The target is the bacterial tRNA (cytidine/uridine-2'-O-)-methyltransferase TrmJ.

Target sequence: MNRTKPELQIRPHAMNDHNPLDAIVVVLHRPRKLVNIAGAVRAMKNMGLHRLRLVQPAEYNAYEIEGIAHRSADVLSATSIHATLDDALADAIFVAGTTARMREAGPPAATPRALAPGLLARAADGPVALLFGPEDNGLTNPELDRCHALLSIPADPAYPSLNLAQAVLLVAYELRMAGDLATPAPRRARQPAAAAQLEDLFGAIERALWGVEFFKSHQAEAMLRTLRSLTHRAEPEVREAALLKAMALETLNFLRRKGVAPGLRPAEPGATRSIHGRQDHEGHADREANT

Starting binder: MTEEEVKEMLKAIIEYGDDMSPEEAREFLKALRENPKLFIKHITKETLEALEELSETIRNPEMKQLILLLIAFSKNKFYFEK

Here is the predicted structure of the unmutated complex.
Amino acid sequence: MNRTKPELQIRPHAMNDHNPLDAIVVVLHRPRKLVNIAGAVRAMKNMGLHRLRLVQPAEYNAYEIEGIAHRSADVLSATSIHATLDDALADAIFVAGTTARMREAGPPAATPRALAPGLLARAADGPVALLFGPEDNGLTNPELDRCHALLSIPADPAYPSLNLAQAVLLVAYELRMAGDLATPAPRRARQPAAAAQLEDLFGAIERALWGVEFFKSHQAEAMLRTLRSLTHRAEPEVREAALLKAMALETLNFLRRKGVAPGLRPAEPGATRSIHGRQDHEGHADREANT
Amino acid sequence: MTEEEVKEMLKAIIEYGDDMSPEEAREFLKALRENPKLFIKHITKETLEALEELSETIRNPEMKQLILLLIAFSKNKFYFEK
């Protein structure tokens, strides 16, 4: 009897047509140097990622990048360039941001190896954004406030910062390895709220809290950061985010029905915003100061 | 290479892309790589839209590569060249 056909050698490859890496989106925020964008593209091609978004790149030249990262037209033709981080993240149902420092300020941090299986599991539900900051400064606190989780690459503390392309390669490698070890798909029926819907929710919450004068201690930024972190950890679905938004807006509706003028966010010096029901200017707390 | 030759090549790609031989596609690709700024100069938003539609239906792999590069290069124009 020839026993070259193990009874359980069923390839999970029945799902090869639905590669979870296809839902991974690399987002480079304010990359400074063309060579680092090209290095990131090369790392993506090496590891099977093909979706790239750039936010305010200091320089971009697709034909020079293609000359460095061979056969990258598929990535480059699909690459989008965005004026704002929120536009680049709008459709993502999960955002993992990179940080060189392991500080407890906002969402929880973990290594790429620890996060990669969860990132791929979420990729079944929609786009998962991997967010990388500028070469020199990394992501700022407002940018990290958009993230569901933080990726921290453990490096030698004597030389902790990595080149942008090296960081992309390292994270992409861990995702590829996690994909090769993937188990059968988990149960689903989740519809996670996308980043745009969450930003809209946070804007509504802030307007409502100013409206009822909740911020008596003038620590609105810190309290809103806490609410962002709580909400990102919960990963609410579309209906749950809509419920929370409706609750927030109903407080403002109640004030109007009672003839009470709602409280307003204090004006910054030289900047003034009207709250007469404008949407985009009032919808996102972290954008209202500058729209 | 002249501006009129680039305009004629862009028009040919859009109108006859599926009818081009692999050798013709490689010649156009070489011309694009040697003269990228000249091609970019003549890509309008209308041309970009046509290329994007064609890229989804084109069956010739060499033509698809060329079309994807033209799309990529035109994004360069609309972001940095204003």

All structures and effects described here are predictions from a structural model, plausible but not verified by experiment.

What does L69F/K75Q/Y79K do to the starting binder, the first reference? Binder L69 rests on target E66 and A73, K75 hydrogen-bonds to the backbone of target S77 and T79, and Y79 lies against target I81.

Result: Predicted binding is much weaker, and the model cannot place the variant reliably. Disturbing three contacts on one helix may be too much.

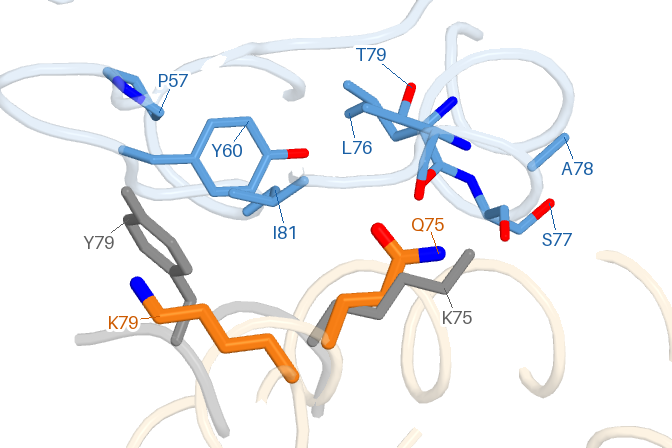
Y79K and K75Q overlaid on the reference pose near target S77, T79 and I81, with old side chains gray, new ones orange and target residues blue. Here and below, any dashes link polar atoms that lie close in one sampled model; the description keeps to bonds found in a majority of the models.

How does R33V/L69I/F80V fare? Besides L69, it replaces R33, which forms a salt bridge with target E66, and F80, which covers target P57 and Y60.

Result: The variant is a poorer predicted binder, with an uncertain position on the target. Valine offers neither arginine's charge nor phenylalanine's broad ring, so either loss could matter.

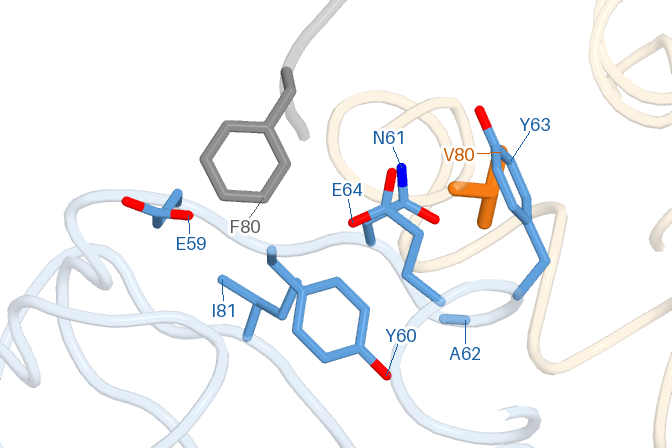
F80V overlaid on the reference pose near target Y60 and I81.

What about A72I/Y79S? Binder A72 sits against target L76 and S77, and Y79 against target I81.

Result: The pair is computed to be highly unfavorable, and no dependable pose emerges. Isoleucine may crowd the space alanine fills, while serine gives up the ring.

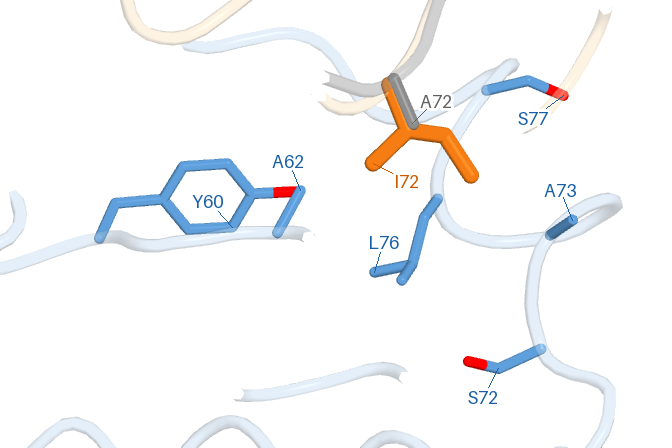
A72I overlaid on the reference pose near target L76 and S77.

What follows from F39Y/M63V? Neither binder residue touches the target consistently.

Result: Predicted binding is much stronger, and this variant becomes the reference. Y39 and V63 also stay off the target, but binder F73 gains contact with target E66, and N76 with target A62. The effect is probably indirect, perhaps through the packing of the binder's own helices.

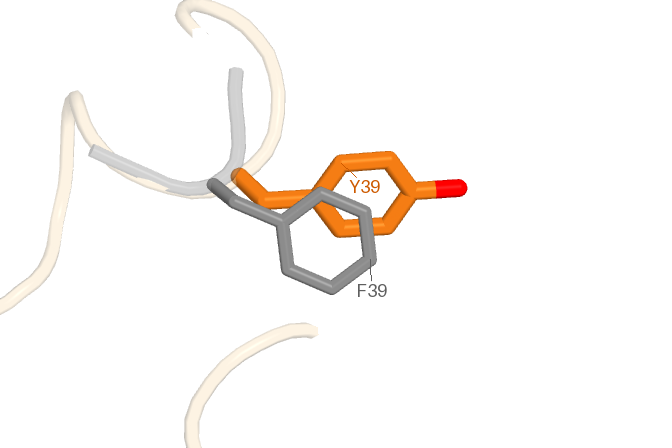
F39Y, with the earlier binder overlaid on the variant's pose and no target residue close enough to draw.

How does Q65R/F73Q/N76Y compare? Binder Q65 grazes target A73, and F73 contacts target A62, Y63 and E66. N76 touches target N61 and A62, hydrogen-bonding to the latter's backbone.

Result: These mutations are predicted to boost binding and are carried forward. The pose shifts, and R65 takes over the salt bridge to target E66 from R33. Q73 hydrogen-bonds to the backbone of target Y60 and A62, while Y76 lies against target Y60 and I81. Binder L29, L32 and R33 now gather around target Y63. Pairing exposed backbone with an amide and covering nonpolar surface with a ring plausibly both help, though their shares cannot be separated.

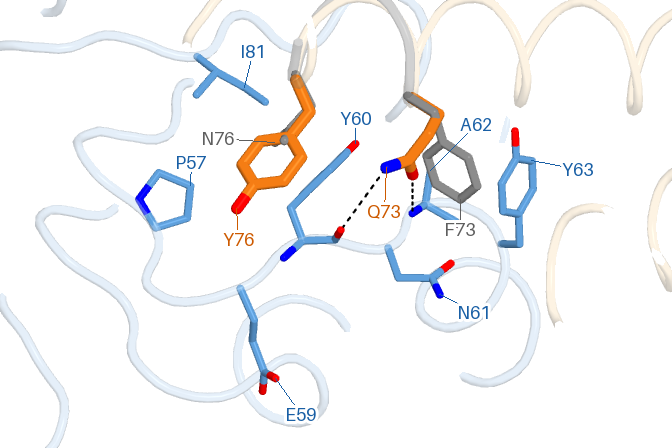
N76Y and F73Q near target Y60, A62 and I81, with the earlier binder overlaid on the variant's pose.

Does G17A/R59K matter? Both residues lie in binder loops, without lasting target contact.

Result: Predicted binding is essentially unchanged, and the reference stays. The replacements are modest and make no lasting contact either.

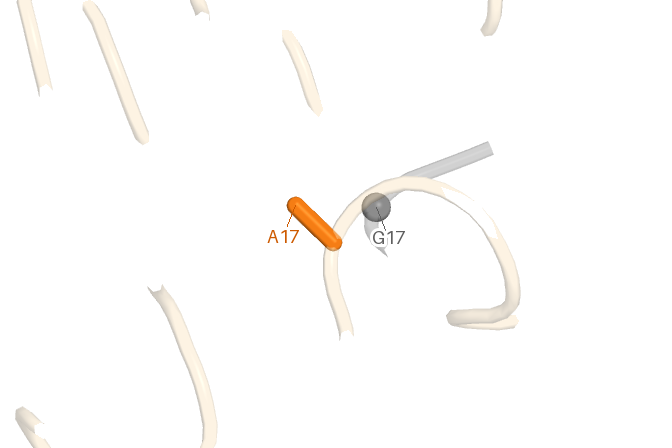
G17A, with no target residue close enough to draw.

What happens with R33Y/T44S/S74G? Binder R33 leans on target Y63, while T44 and S74 have no regular target partner.

Result: The set is computed to be unfavorable. Y33 touches target Y63 and E64 and makes a backbone hydrogen bond with target N61, but binder P36 and Q73 lose hold of Y63. The ring may disrupt that packing, or glycine may loosen the main binding helix.

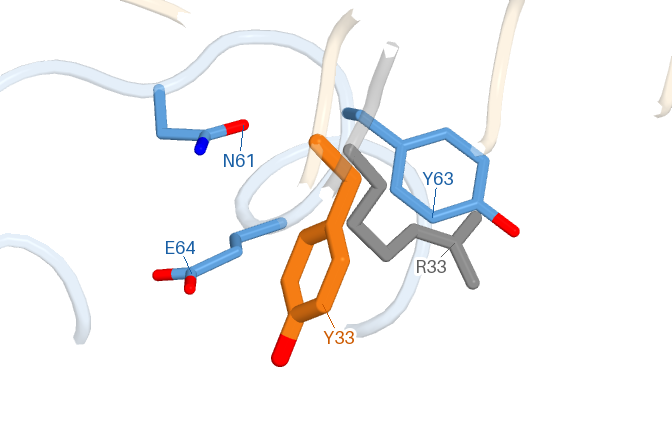
R33Y beside target N61, Y63 and E64.

Where does L32M/A72G/Y76M lead? Binder L32 contacts target Y63, A72 meets target L76, and Y76 spans target Y60 and I81.

Result: This variant is a poorer predicted binder. M32 keeps its contact and G72 makes a backbone hydrogen bond with target Y60. However, M76 only brushes target Y60 and I81, and binder Q73 loses Y60. Flexible methionine seems to cover this patch less well than tyrosine.

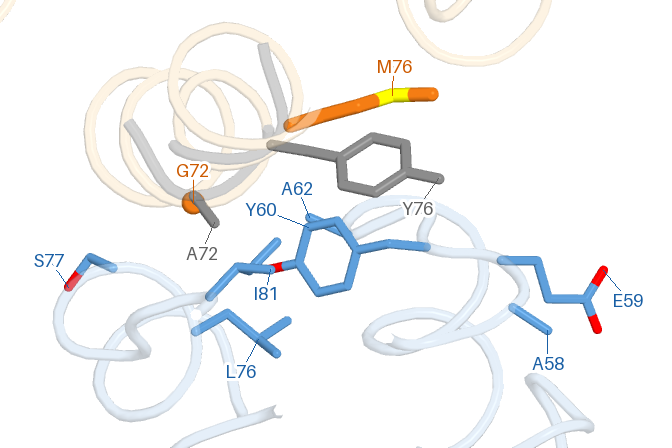
Y76M and A72G near target Y60, L76 and I81.

What is the effect of L68F/L69V/A72G? Binder L68 rests on target A73 and S77, L69 on target A62, Y63, E66 and A73, and A72 on target L76.

Result: The mutations are predicted to diminish binding sharply, leaving the pose in doubt. These residues face a target helix, and enlarging one while shortening two probably spoils the fit.

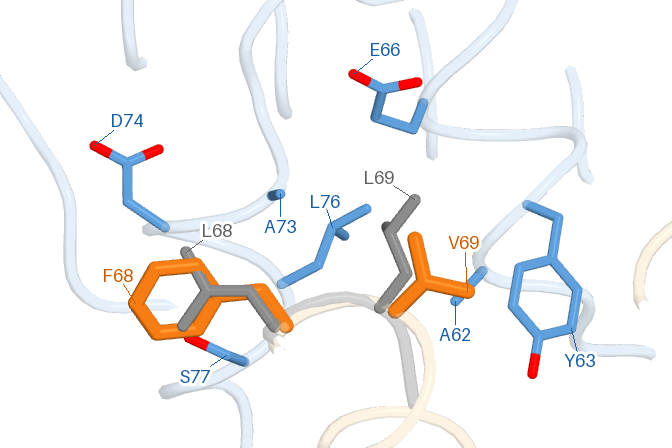
L69V and L68F overlaid on the reference pose near target E66, A73 and S77.

How does Y16N/F28Y/I40V turn out? None of these binder residues holds a contact with the target in the reference.

Result: The variant is a better predicted binder and becomes the reference. The new residues remain outside the interface. Binder R33, however, gains a backbone hydrogen bond with target N61 and touches target E64, and P36 also reaches N61. A subtle repositioning of the binder's helices may be responsible.

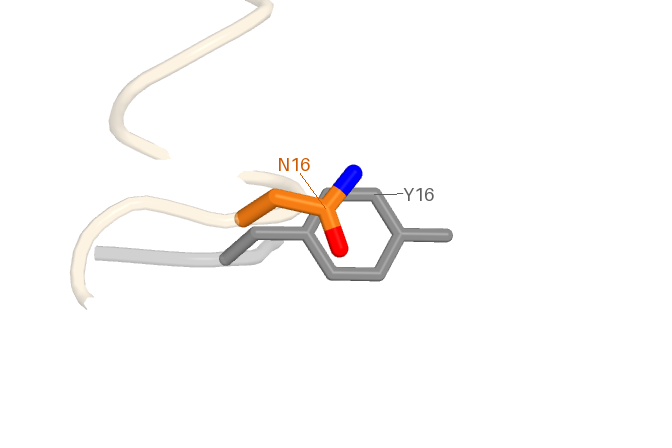
Y16N, with no target residue close enough to draw.

What comes of L32Y/A72Y? Binder L32 lies against target Y63, and A72 against target L76.

Result: Predicted binding is far weaker, with no trustworthy pose. As with isoleucine earlier, position 72 may lack room for a large side chain, though Y32 could contribute.

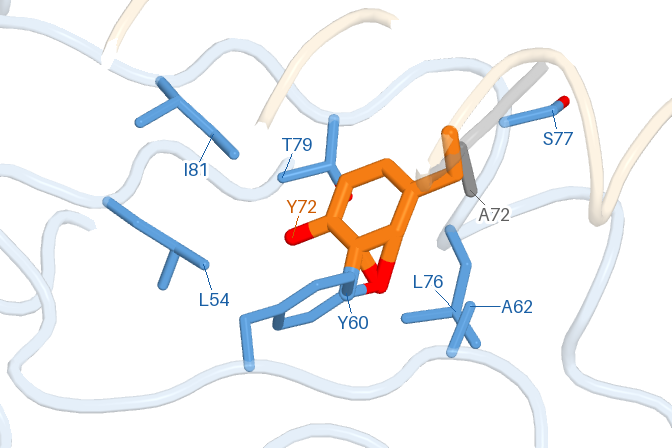
A72Y near target Y60, L76 and S77.

And P22E/R33Y? Binder P22 has no stable target contact. R33 touches target Y63 and E64 and has its backbone hydrogen bond with target N61.

Result: The pair is computed to be unfavorable. Y33 keeps the packing but not the hydrogen bond. Binder P36 also loses target N61, and K75 its bond to target T79. Both variants containing R33Y fall short, suggesting that arginine suits this spot better, although neither isolates the mutation.

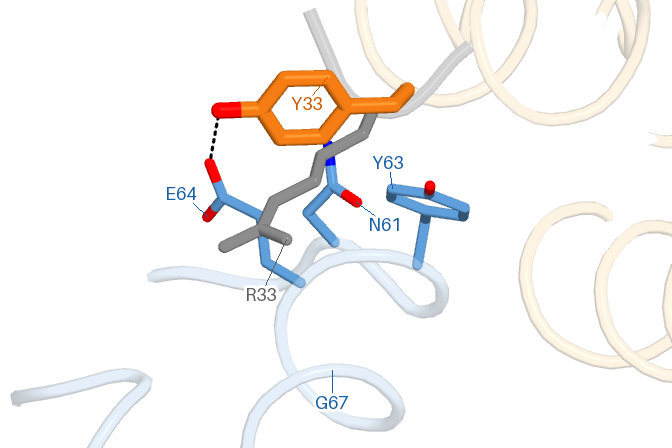
R33Y beside target N61, Y63 and E64.

What does A72G/K75R/Y79M bring? Binder A72 meets target L76, K75 bonds to the backbone of target S77 and T79, and Y79 lies along target I81, H82 and A83.

Result: The variant is a much poorer predicted binder. R75 and M79 retain their partners, and R75 adds target I81. G72 only skims the target, and binder R65 packs less against target E66. Losing alanine's methyl group and helix preference may matter, but the contacts do not explain so large a drop.

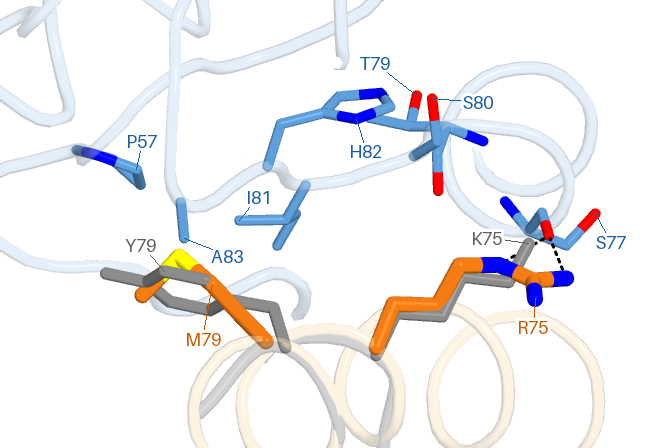
Y79M and K75R near target S77, T79, I81, H82 and A83.

How does L32A/L69A/Y79E perform? Binder L32 touches target Y63, L69 spans target A62, Y63, E66 and A73, and Y79 covers target I81 through A83.

Result: These mutations are predicted to diminish binding. A32 and A69 touch only target Y63, and E79 trades broad packing for a hydrogen bond to the backbone of target I81. Binder L29 loses target Y63, and K75 loses target T79. New contacts from binder Q73 and F80 apparently cannot offset the reduced nonpolar coverage.

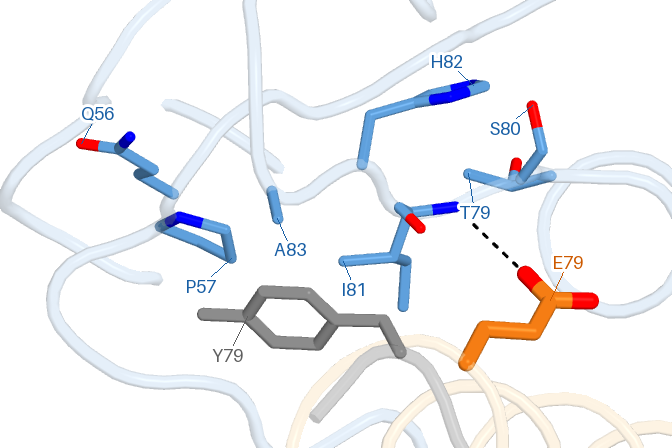
Y79E near target I81, H82 and A83.

What results from R65S/L69V/Q73L? Binder R65 pairs with target E66, L69 packs from target A62 across to A73, and Q73 bonds to the backbone of target Y60 and A62.

Result: Predicted binding is much weaker, and the model finds no convincing placement. Serine cannot form the salt bridge, leucine's side chain cannot hydrogen-bond, and valine has less reach, so all three may contribute.

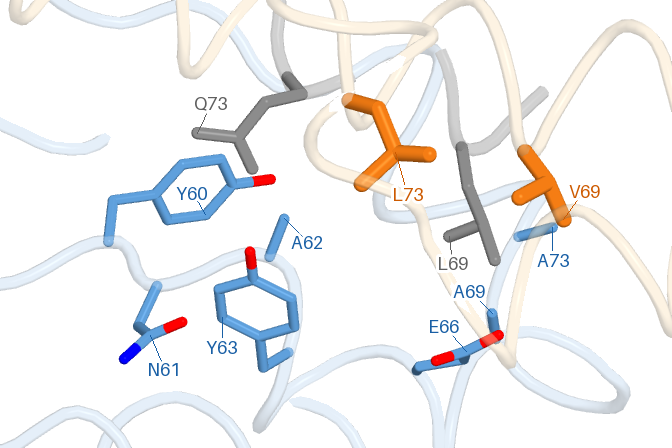
L69V and Q73L near target Y60, A62, Y63 and E66.

The best design combines F39Y/M63V, Q65R/F73Q/N76Y and Y16N/F28Y/I40V. It is a far better predicted binder than the start, with a confidently modelled interface.

Final binder: MTEEEVKEMLKAIIENGDDMSPEEAREYLKALRENPKLYVKHITKETLEALEELSETIRNPEVKRLILLLIAQSKYKFYFEK

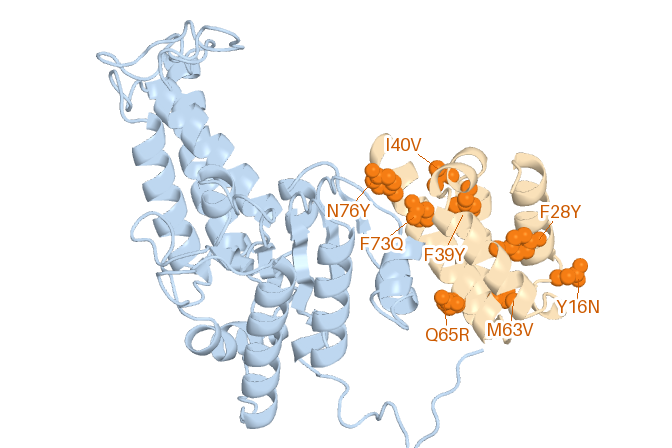
The final complex, with the target pale blue, the binder pale orange and side chains that differ from the start as orange spheres.

The predictions favor a binder that surrounds target Y63 with L29, L32, R33 and P36, and fits L68, L69, I71 and A72 against the target helix spanning A73 to S77. They favor tyrosines at binder positions 76 and 79, covering target Y60 and I81 through A83. The preferred polar anchors are R65 for target E66, Q73 for the backbone of target Y60 and A62, and K75 for the backbone of target S77 and T79.

Avoid bulk or glycine at binder position 72, and replacement of R33, L69 or Y79. Every variant with such a mutation has weaker predicted binding, though each carries other mutations too. Positions outside the interface also deserve attention, since changes there can bring large predicted gains.